Scientist: How does a nanobody grip a site where acidic side chains lie among hydrophobic ones, across helices and an exposed strand? The target is a resolvase/invertase-type recombinase catalytic domain-containing protein from Labedella.

Target sequence: MAIMGYARAVGRGDALEKQIAALEAAGIDDLFVDKLGAGREGFPALTECLTSLDAGDVLTVTDIESLPRGVPALVGVIRQVRARGAHFRELSGRYDTTTARGAAFFQWIDALEQRLE

Starting nanobody: EVQLVESGGGLVQPGGSLRLSCAASGRIDNIYRMGWYRQAPGKGRELVAGIIVGVGKPGYADSVKGRFTISRDNAKNTLYLQMNSLRPEDTAVYYCAFLVFDEHRVRRNEWNYWGQGTLVTVSS

Backbone model:
């Protein structure tokens, strides 16, 4: 089980620095960082993170808004996580598929996808 | 190949001070962490102090808190360790180390660059 931290630069200021500090404090094994403007390149660090996930690994973010915005993009990320047998965790505590209660997040994503169109 | 070179080691009496410096022989881009390790005779290497570039607060081993200060000179790409109130148990070879991103990824504690070490001896 590896804990894979993902951080993304959004806007200005020290938001990336705060994400990195929180992820380090949570004891991640690897850190992947997309810098400002990375969306033009398809979020290369997120892509590398997702393709590196093994079963039982945990994609960890400080907040779900660190992921690319928009329902189709979010659904795509979370489905890749599940397809690899991995988990998703937000440090704020709202979403954590490693717990029995939190595993329902995957079903919520499935329902959300069915409402698209 | 870029290497790290430490300096500032030497013999000092208990209660004295030394300032260690660490310079790279060339340019190192995408530095994530910088740190100082030490290794006393017959012991393993231990992390003494570290910083994460761009993240404010340095970290220290409990044994050196309040006595040692890590700092960085961005313009010269030089790492420092100010060691005050030195004790005989601080006697060790001190190594600097840098951890860099491999493109978009860094593995925690897999340091990419190491110095050769500088000896600090604290003795009467």
């Amino acid at each position: 089980m590896a804990i894979m931290g993902y951080a993304r630069a959004v806007g200005r200021g020290d938001a990336l620095e705060k994400q990195i500090a929180a992820l380090e404090a949570a004891g991640i094994d690897d850190l992947f960082v997309d810098k400002l403007g990375a969306g033009r390149e398809g979020f290369p660090a997120l892509t590398e993170c997702l393709t590196s996930l093994d079963a039982g690994d945990v994609l960890t973010v400080t907040d779900i808004e660190s992921l690319p915005r928009g329902v189709p993009a979010l659904v795509g990320v979370i489905r890749q996580v599940r397809a690899r047998g991995a988990h998703f965790r937000e440090l704020s505590g709202r979403y954590d598929t490693t717990t029995a209660r939190g595993a329902a997040f995957f079903q919520w994503i499935d329902a959300l996808e069915q409402r698209l169109e | 190949e870029v290497q790290l070179v430490e300096s500032g080691g030497g013999l000092v009496q208990p209660g004295g001070s030394l300032r260690l410096s660490c310079a790279a022989s060339g340019r190192i881009d995408n530095i994530y962490r910088m740190g100082w390790y030490r290794q006393a005779p017959g012991k393993g290497r231990e992390l003494v102090a570290g910083i994460i570039v761009g993240v404010g607060k340095p970290g220290y081993a409990d044994s050196v808190k309040g006595r040692f200060t890590i700092s960085r000179d961005n313009a010269k790409n030089t790492l420092y360790l100010q060691m005050n109130s030195l004790r005989p148990e601080d006697t060790a070879v001190y190594y600097c180390a840098f951890l860099v991103f491999d493109e978009h990824r860094v593995r925690r504690n897999e340091w990419n660059y190491w110095g050769q070490g500088t000896l600090v001896t604290v003795s009467s």

Colleague: Burying those acids costs hydration, which polar partners can repay. All structures and binding changes here are computed, not observed. Numbering is sequential along each chain, without an antibody scheme. Each candidate is compared with the template, the best design so far.

Scientist: Take H104S in CDR3. The histidine makes a backbone hydrogen bond with target V33 and rests against P44 and A45.

Colleague: Predicted affinity falls sharply, and the model finds no reliable binding position. Serine keeps the backbone groups but probably cannot cover that helical patch as a ring does.

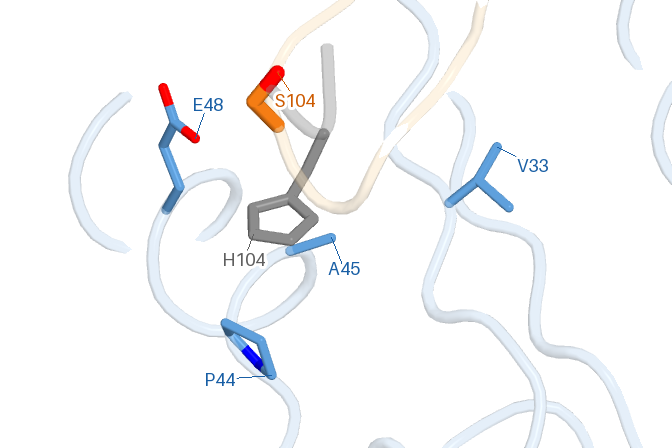
H104S near target V33, P44, A45 and E48, with the old side chain gray, the new one orange and target residues blue. In every panel, a dashed line is a polar contact in that particular model; the text follows the consensus of the predictions, so the two can differ.

Scientist: What about V55N in CDR2, where valine lies against target E17 and A21?

Colleague: It is a much poorer predicted binder, with no settled placement. A polar amide may be costly to bury against this helix.

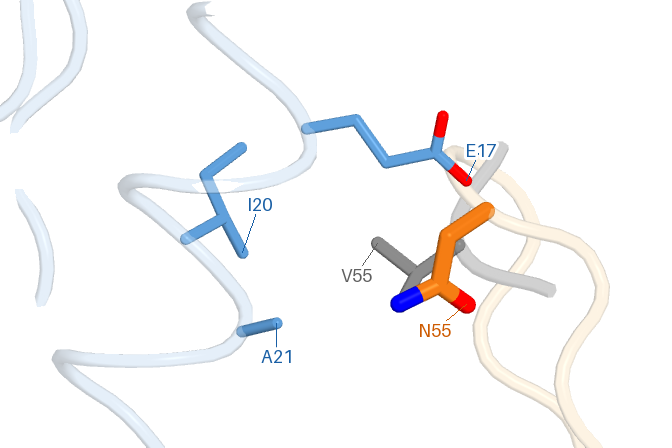
V55N laid onto the template's pose, near target E17, I20 and A21.

Scientist: F101K replaces a CDR3 ring that touches target V33.

Colleague: That candidate is far less likely to bind, by the model, and its position is uncertain. Lysine presumably trades a hydrophobic contact for a charge that valine cannot compensate.

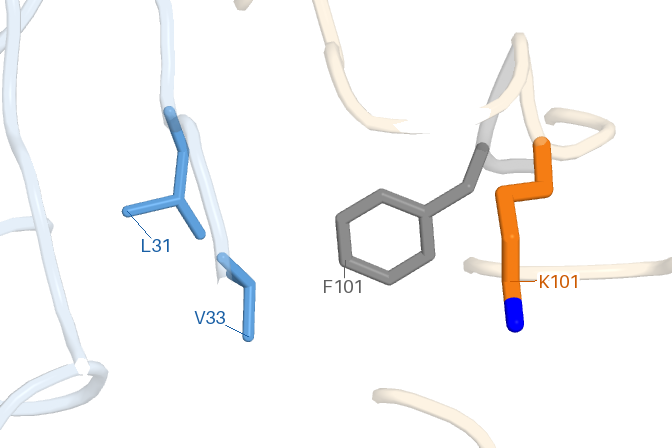
F101K near target L31 and V33.

Scientist: R105 in CDR3 forms a salt bridge with target D30 and leans on F32. What does R105L do?

Colleague: It is predicted to be very harmful, leaving no dependable complex. Leucine offers nonpolar surface, but the charge pairing is probably missed.

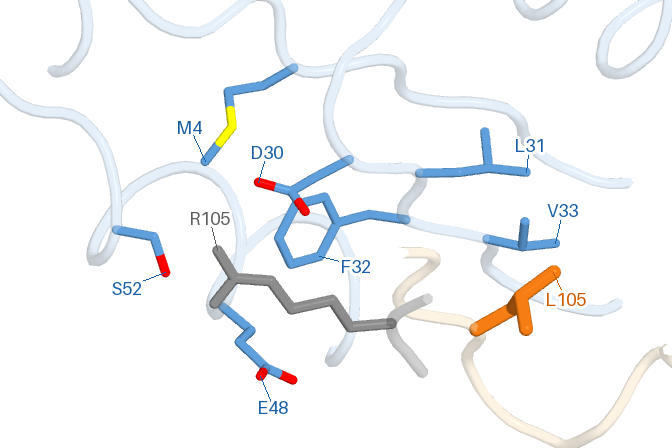
R105L with target residues including D30 and F32.

Scientist: Nearby R107 also touches target D30 and forms a salt bridge with it. And R107N?

Colleague: It is predicted to bind much worse, without a clear docking position. Asparagine is shorter and neutral, so lost reach or lost charge could be responsible.

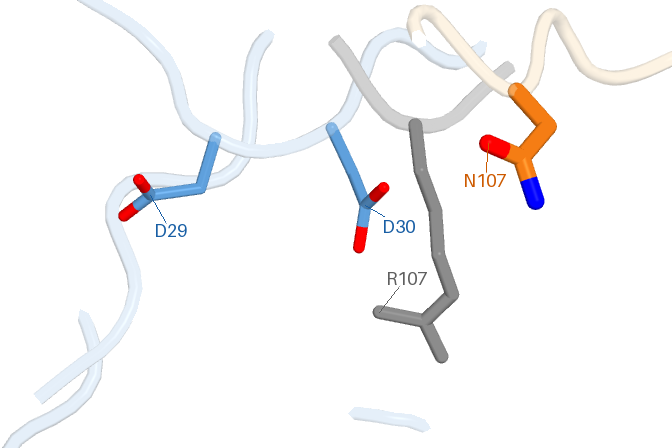
R107N near target D29 and D30.

Scientist: V106I adds a carbon to a CDR3 residue that contacts target L31 through both its side chain and a backbone hydrogen bond.

Colleague: Predicted affinity drops steeply, and no convincing complex emerges. Extra bulk might disturb the backbone pairing, but the contacts don't explain so large an effect.

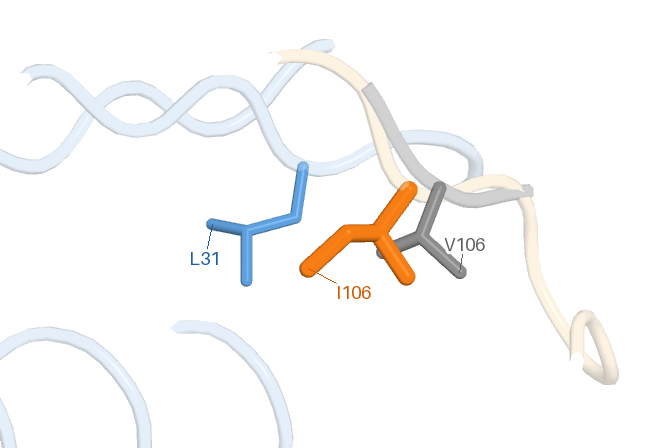
V106I beside target L31.

Scientist: In CDR1, Y32 sits against target I20, E24 and L31, hydrogen bonding to E24. How does Y32D fare?

Colleague: It is a far poorer predicted binder that the model cannot place reliably. Aspartate removes the ring and would bring negative charge toward E24, both plausibly costly.

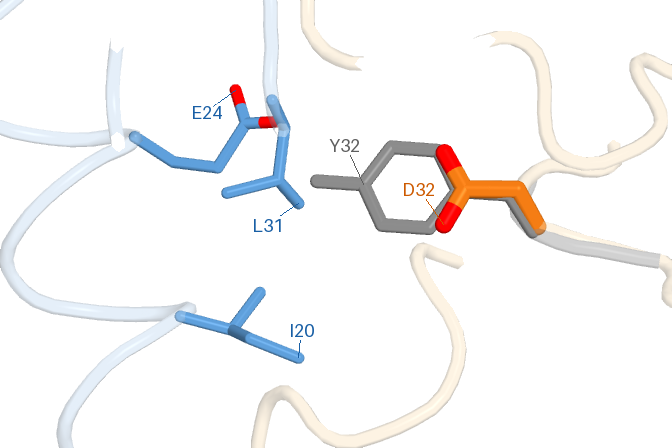
Y32D laid onto the template's pose, near target I20, E24 and L31.

Scientist: G56 in CDR2 has no consistent contact with the target. What happens with G56L?

Colleague: It is predicted to be harmless, with no clear gain, so the template stays. Leucine only grazes target E17, probably burying little. Binder R107 also loses its salt bridge to target D30, suggesting that this pairing alone doesn't explain the R107N result.

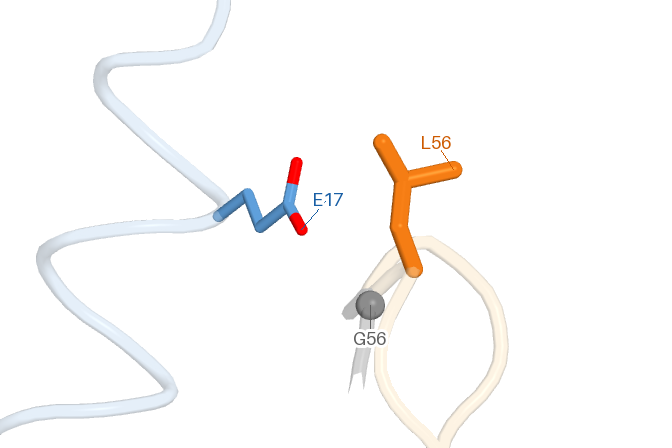
G56L near target E17.

Scientist: R105Y puts a ring in place of the arginine that meets target D30 and F32.

Colleague: By the model, it is much less likely to bind, and it has no trustworthy placement. Like leucine, tyrosine lacks positive charge, which suggests that covering F32 is not enough.

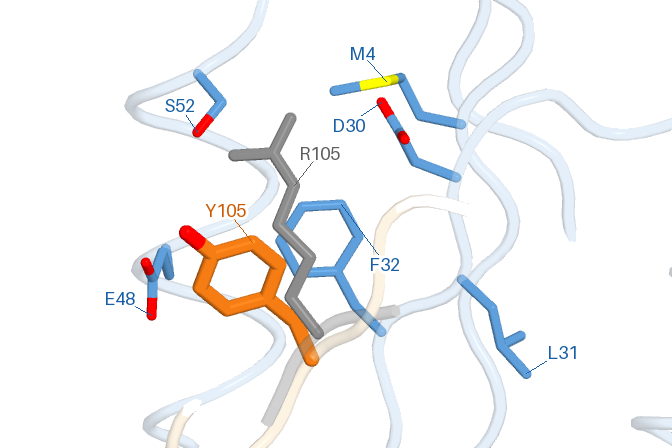
R105Y with target residues including D30 and F32.

Scientist: Consider R105K/V106R/R108V. Binder R105 meets target D30 and F32, V106 pairs with L31, and R108 hydrogen bonds to the backbone of I28 and D29.

Colleague: The combination is predicted to be very harmful, and no firm binding position remains. It rewrites much of the CDR3 stretch along the target's strand, but no single edit can be blamed.

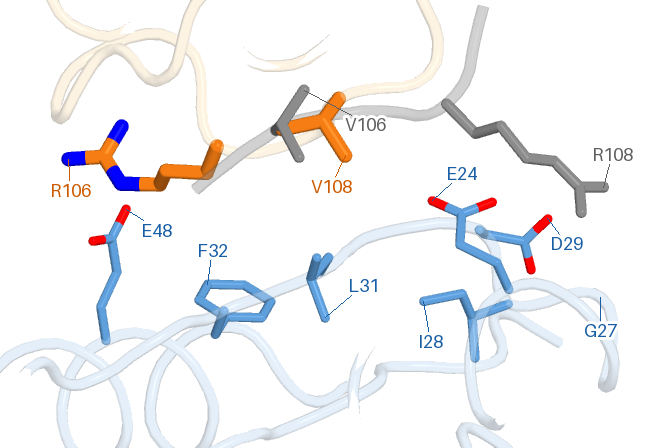
V106R/R108V laid onto the template's pose, near target residues including I28, D29 and L31.

Scientist: What about G56Y, at the glycine with no lasting target contact?

Colleague: Predicted affinity is about unchanged, and the edit isn't kept. Tyrosine just brushes target E17, and binder R107 again loses its salt bridge. This position seems to accept bulk without using it.

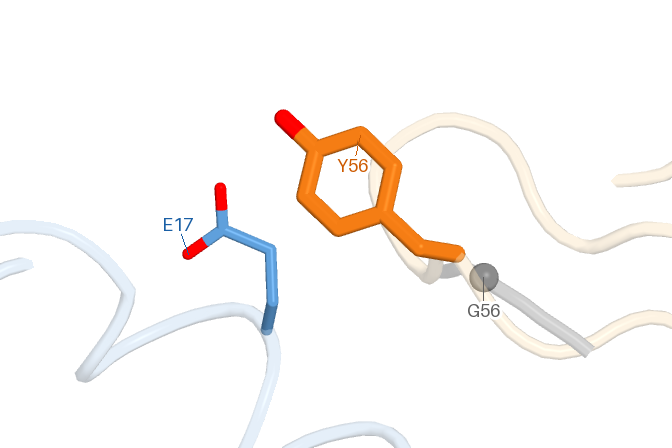
G56Y near target E17.

Scientist: R108H changes the arginine that bonds to the backbone of target I28 and D29.

Colleague: It is predicted to bind better and becomes the template. Histidine keeps the backbone pairing with D29, adds hydrogen bonds to target E24 and the D29 backbone, and nestles against E24, I28 and D29. That closer fit apparently outweighs losses elsewhere: binder V106 no longer packs against target L31, and R107 gives up its salt bridge.

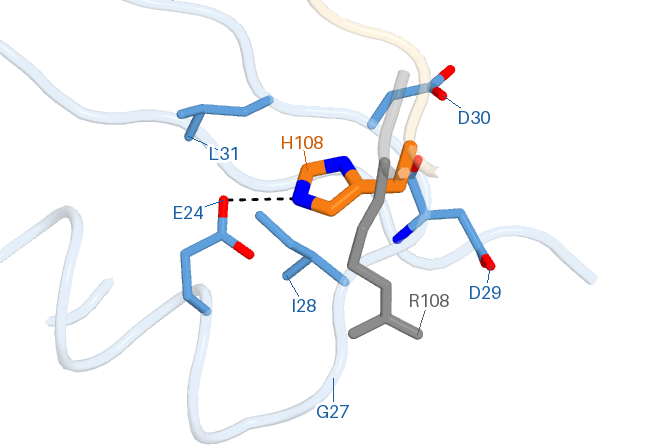
R108H with target residues including E24, I28 and D29.

Scientist: D102 in CDR3 only skims target E48. What does D102A do?

Colleague: The edit is predicted to be harmless but no real help, so it is left out. Alanine makes no consistent target contact, though binder R107 regains its salt bridge. The aspartate was probably too peripheral for repulsion to matter.

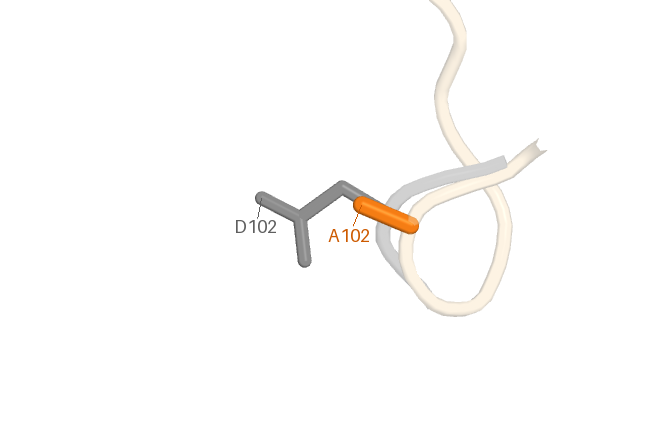
D102A, with no target residue close enough to be drawn.

Scientist: In this template, V55 lies against target I20 and A21. How about V55L?

Colleague: It is about as likely to bind, by the model, and valine stays. Leucine rests on target E17 instead. Set beside V55N, this suggests that nonpolar character matters more here than exact shape.

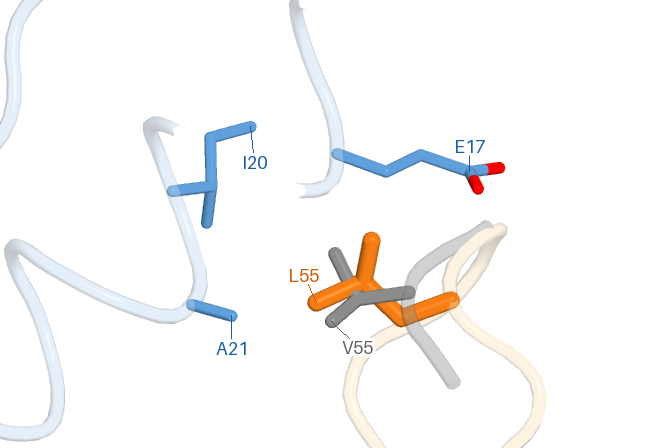
V55L near target E17, I20 and A21.

Scientist: G54R puts arginine in CDR2, where glycine hardly reaches target E17.

Colleague: Predicted affinity rises, and the edit joins the template. Arginine lies against target L16 and E17 and forms a salt bridge with E17. Its long chain and charged tip probably suit this pairing of a hydrophobic residue and an acid.

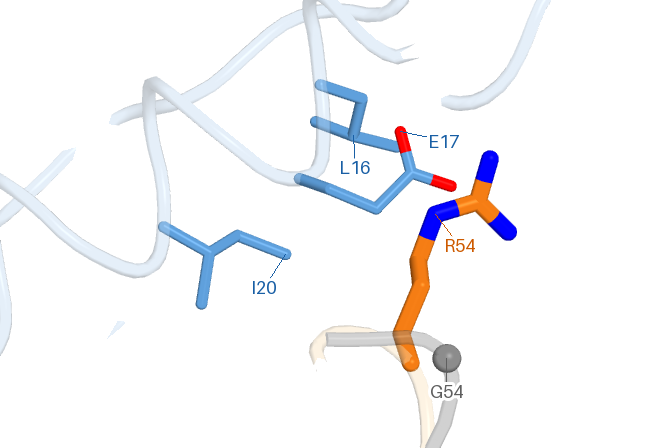
G54R near target L16, E17 and I20.

Scientist: Now L99Q/H104Y/H108K. Binder L99 has no regular target contact, H104 meets target V33, P44 and A45, and H108 engages E24, I28 and D29.

Colleague: This is a better predicted binder, and all three edits enter the template. Q99 has no regular contact either, and Y104 preserves the histidine's contacts, consistent with a ring suiting that patch. K108 keeps its backbone bond and packing with D29 but lets go of E24 and I28, while binder R33 gains a salt bridge to target E24. That bridge may contribute, but no edit can take individual credit.

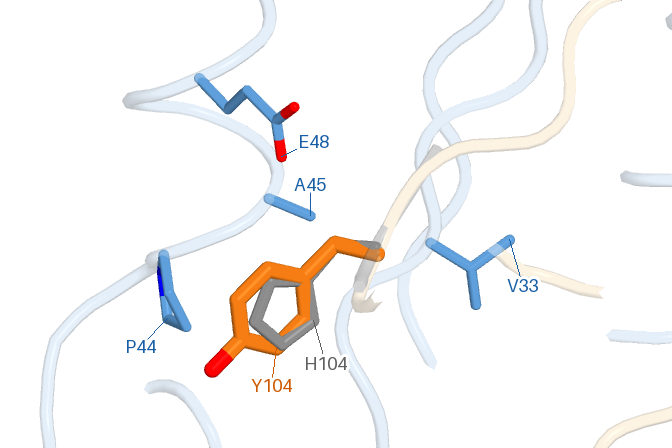
H104Y near target V33, P44, A45 and E48.

Scientist: Binder N30 in CDR1 lightly touches target K35. What about N30D?

Colleague: It is predicted to bind about equally well and isn't carried forward. The aspartate makes no stable target contact, so it may be too distant or exposed to pair with the lysine.

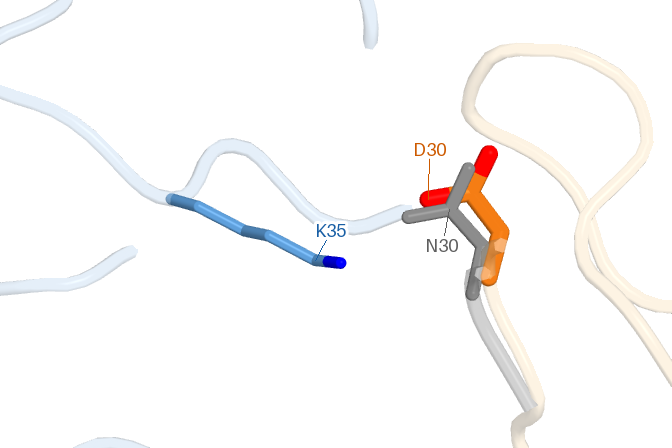
N30D near target K35.

Scientist: Which design comes out best overall?

Colleague: The one carrying G54R/L99Q/H104Y/R108K, which is predicted to bind far better than the start, with a confidently modelled interface.

Final nanobody: EVQLVESGGGLVQPGGSLRLSCAASGRIDNIYRMGWYRQAPGKGRELVAGIIVRVGKPGYADSVKGRFTISRDNAKNTLYLQMNSLRPEDTAVYYCAFQVFDEYRVRKNEWNYWGQGTLVTVSS

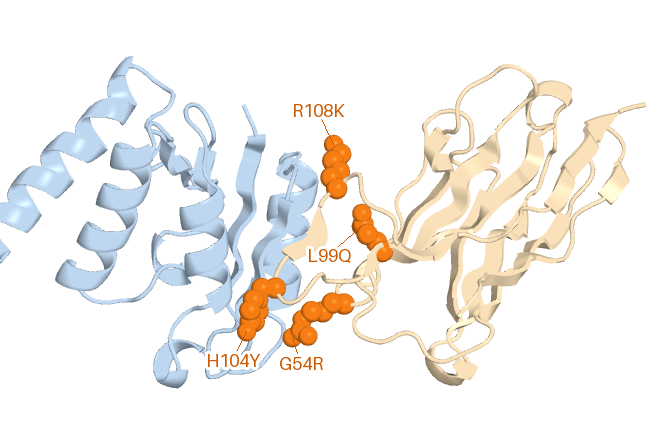
The final complex, with the target pale blue, the binder pale orange and side chains that differ from the start as orange spheres.

Scientist: So what does this target want from a binder?

Colleague: The predictions favor a CDR3 that pairs its backbone with target V33, L31 and D29 through binder positions 104, 106 and 108. They favor phenylalanine at 101 against V33, a ring at 104 over P44 and A45, valine at 106, and arginines at 105 and 107 beside D30. Position 108 accommodates histidine or, in the final combination, lysine.

On the target's helix, they favor binder Y32 and R33 engaging E24, with I52 packed alongside, arginine at 54 reaching L16 and E17, and a nonpolar residue at 55. The edits tried at binder positions 30, 56 and 102 make little predicted difference. The things to avoid are swapping the rings at 32, 101 or 104 for small or charged residues, putting a polar amide at 55, enlarging 106, and replacing the arginines at 105 or 107 with neutral side chains.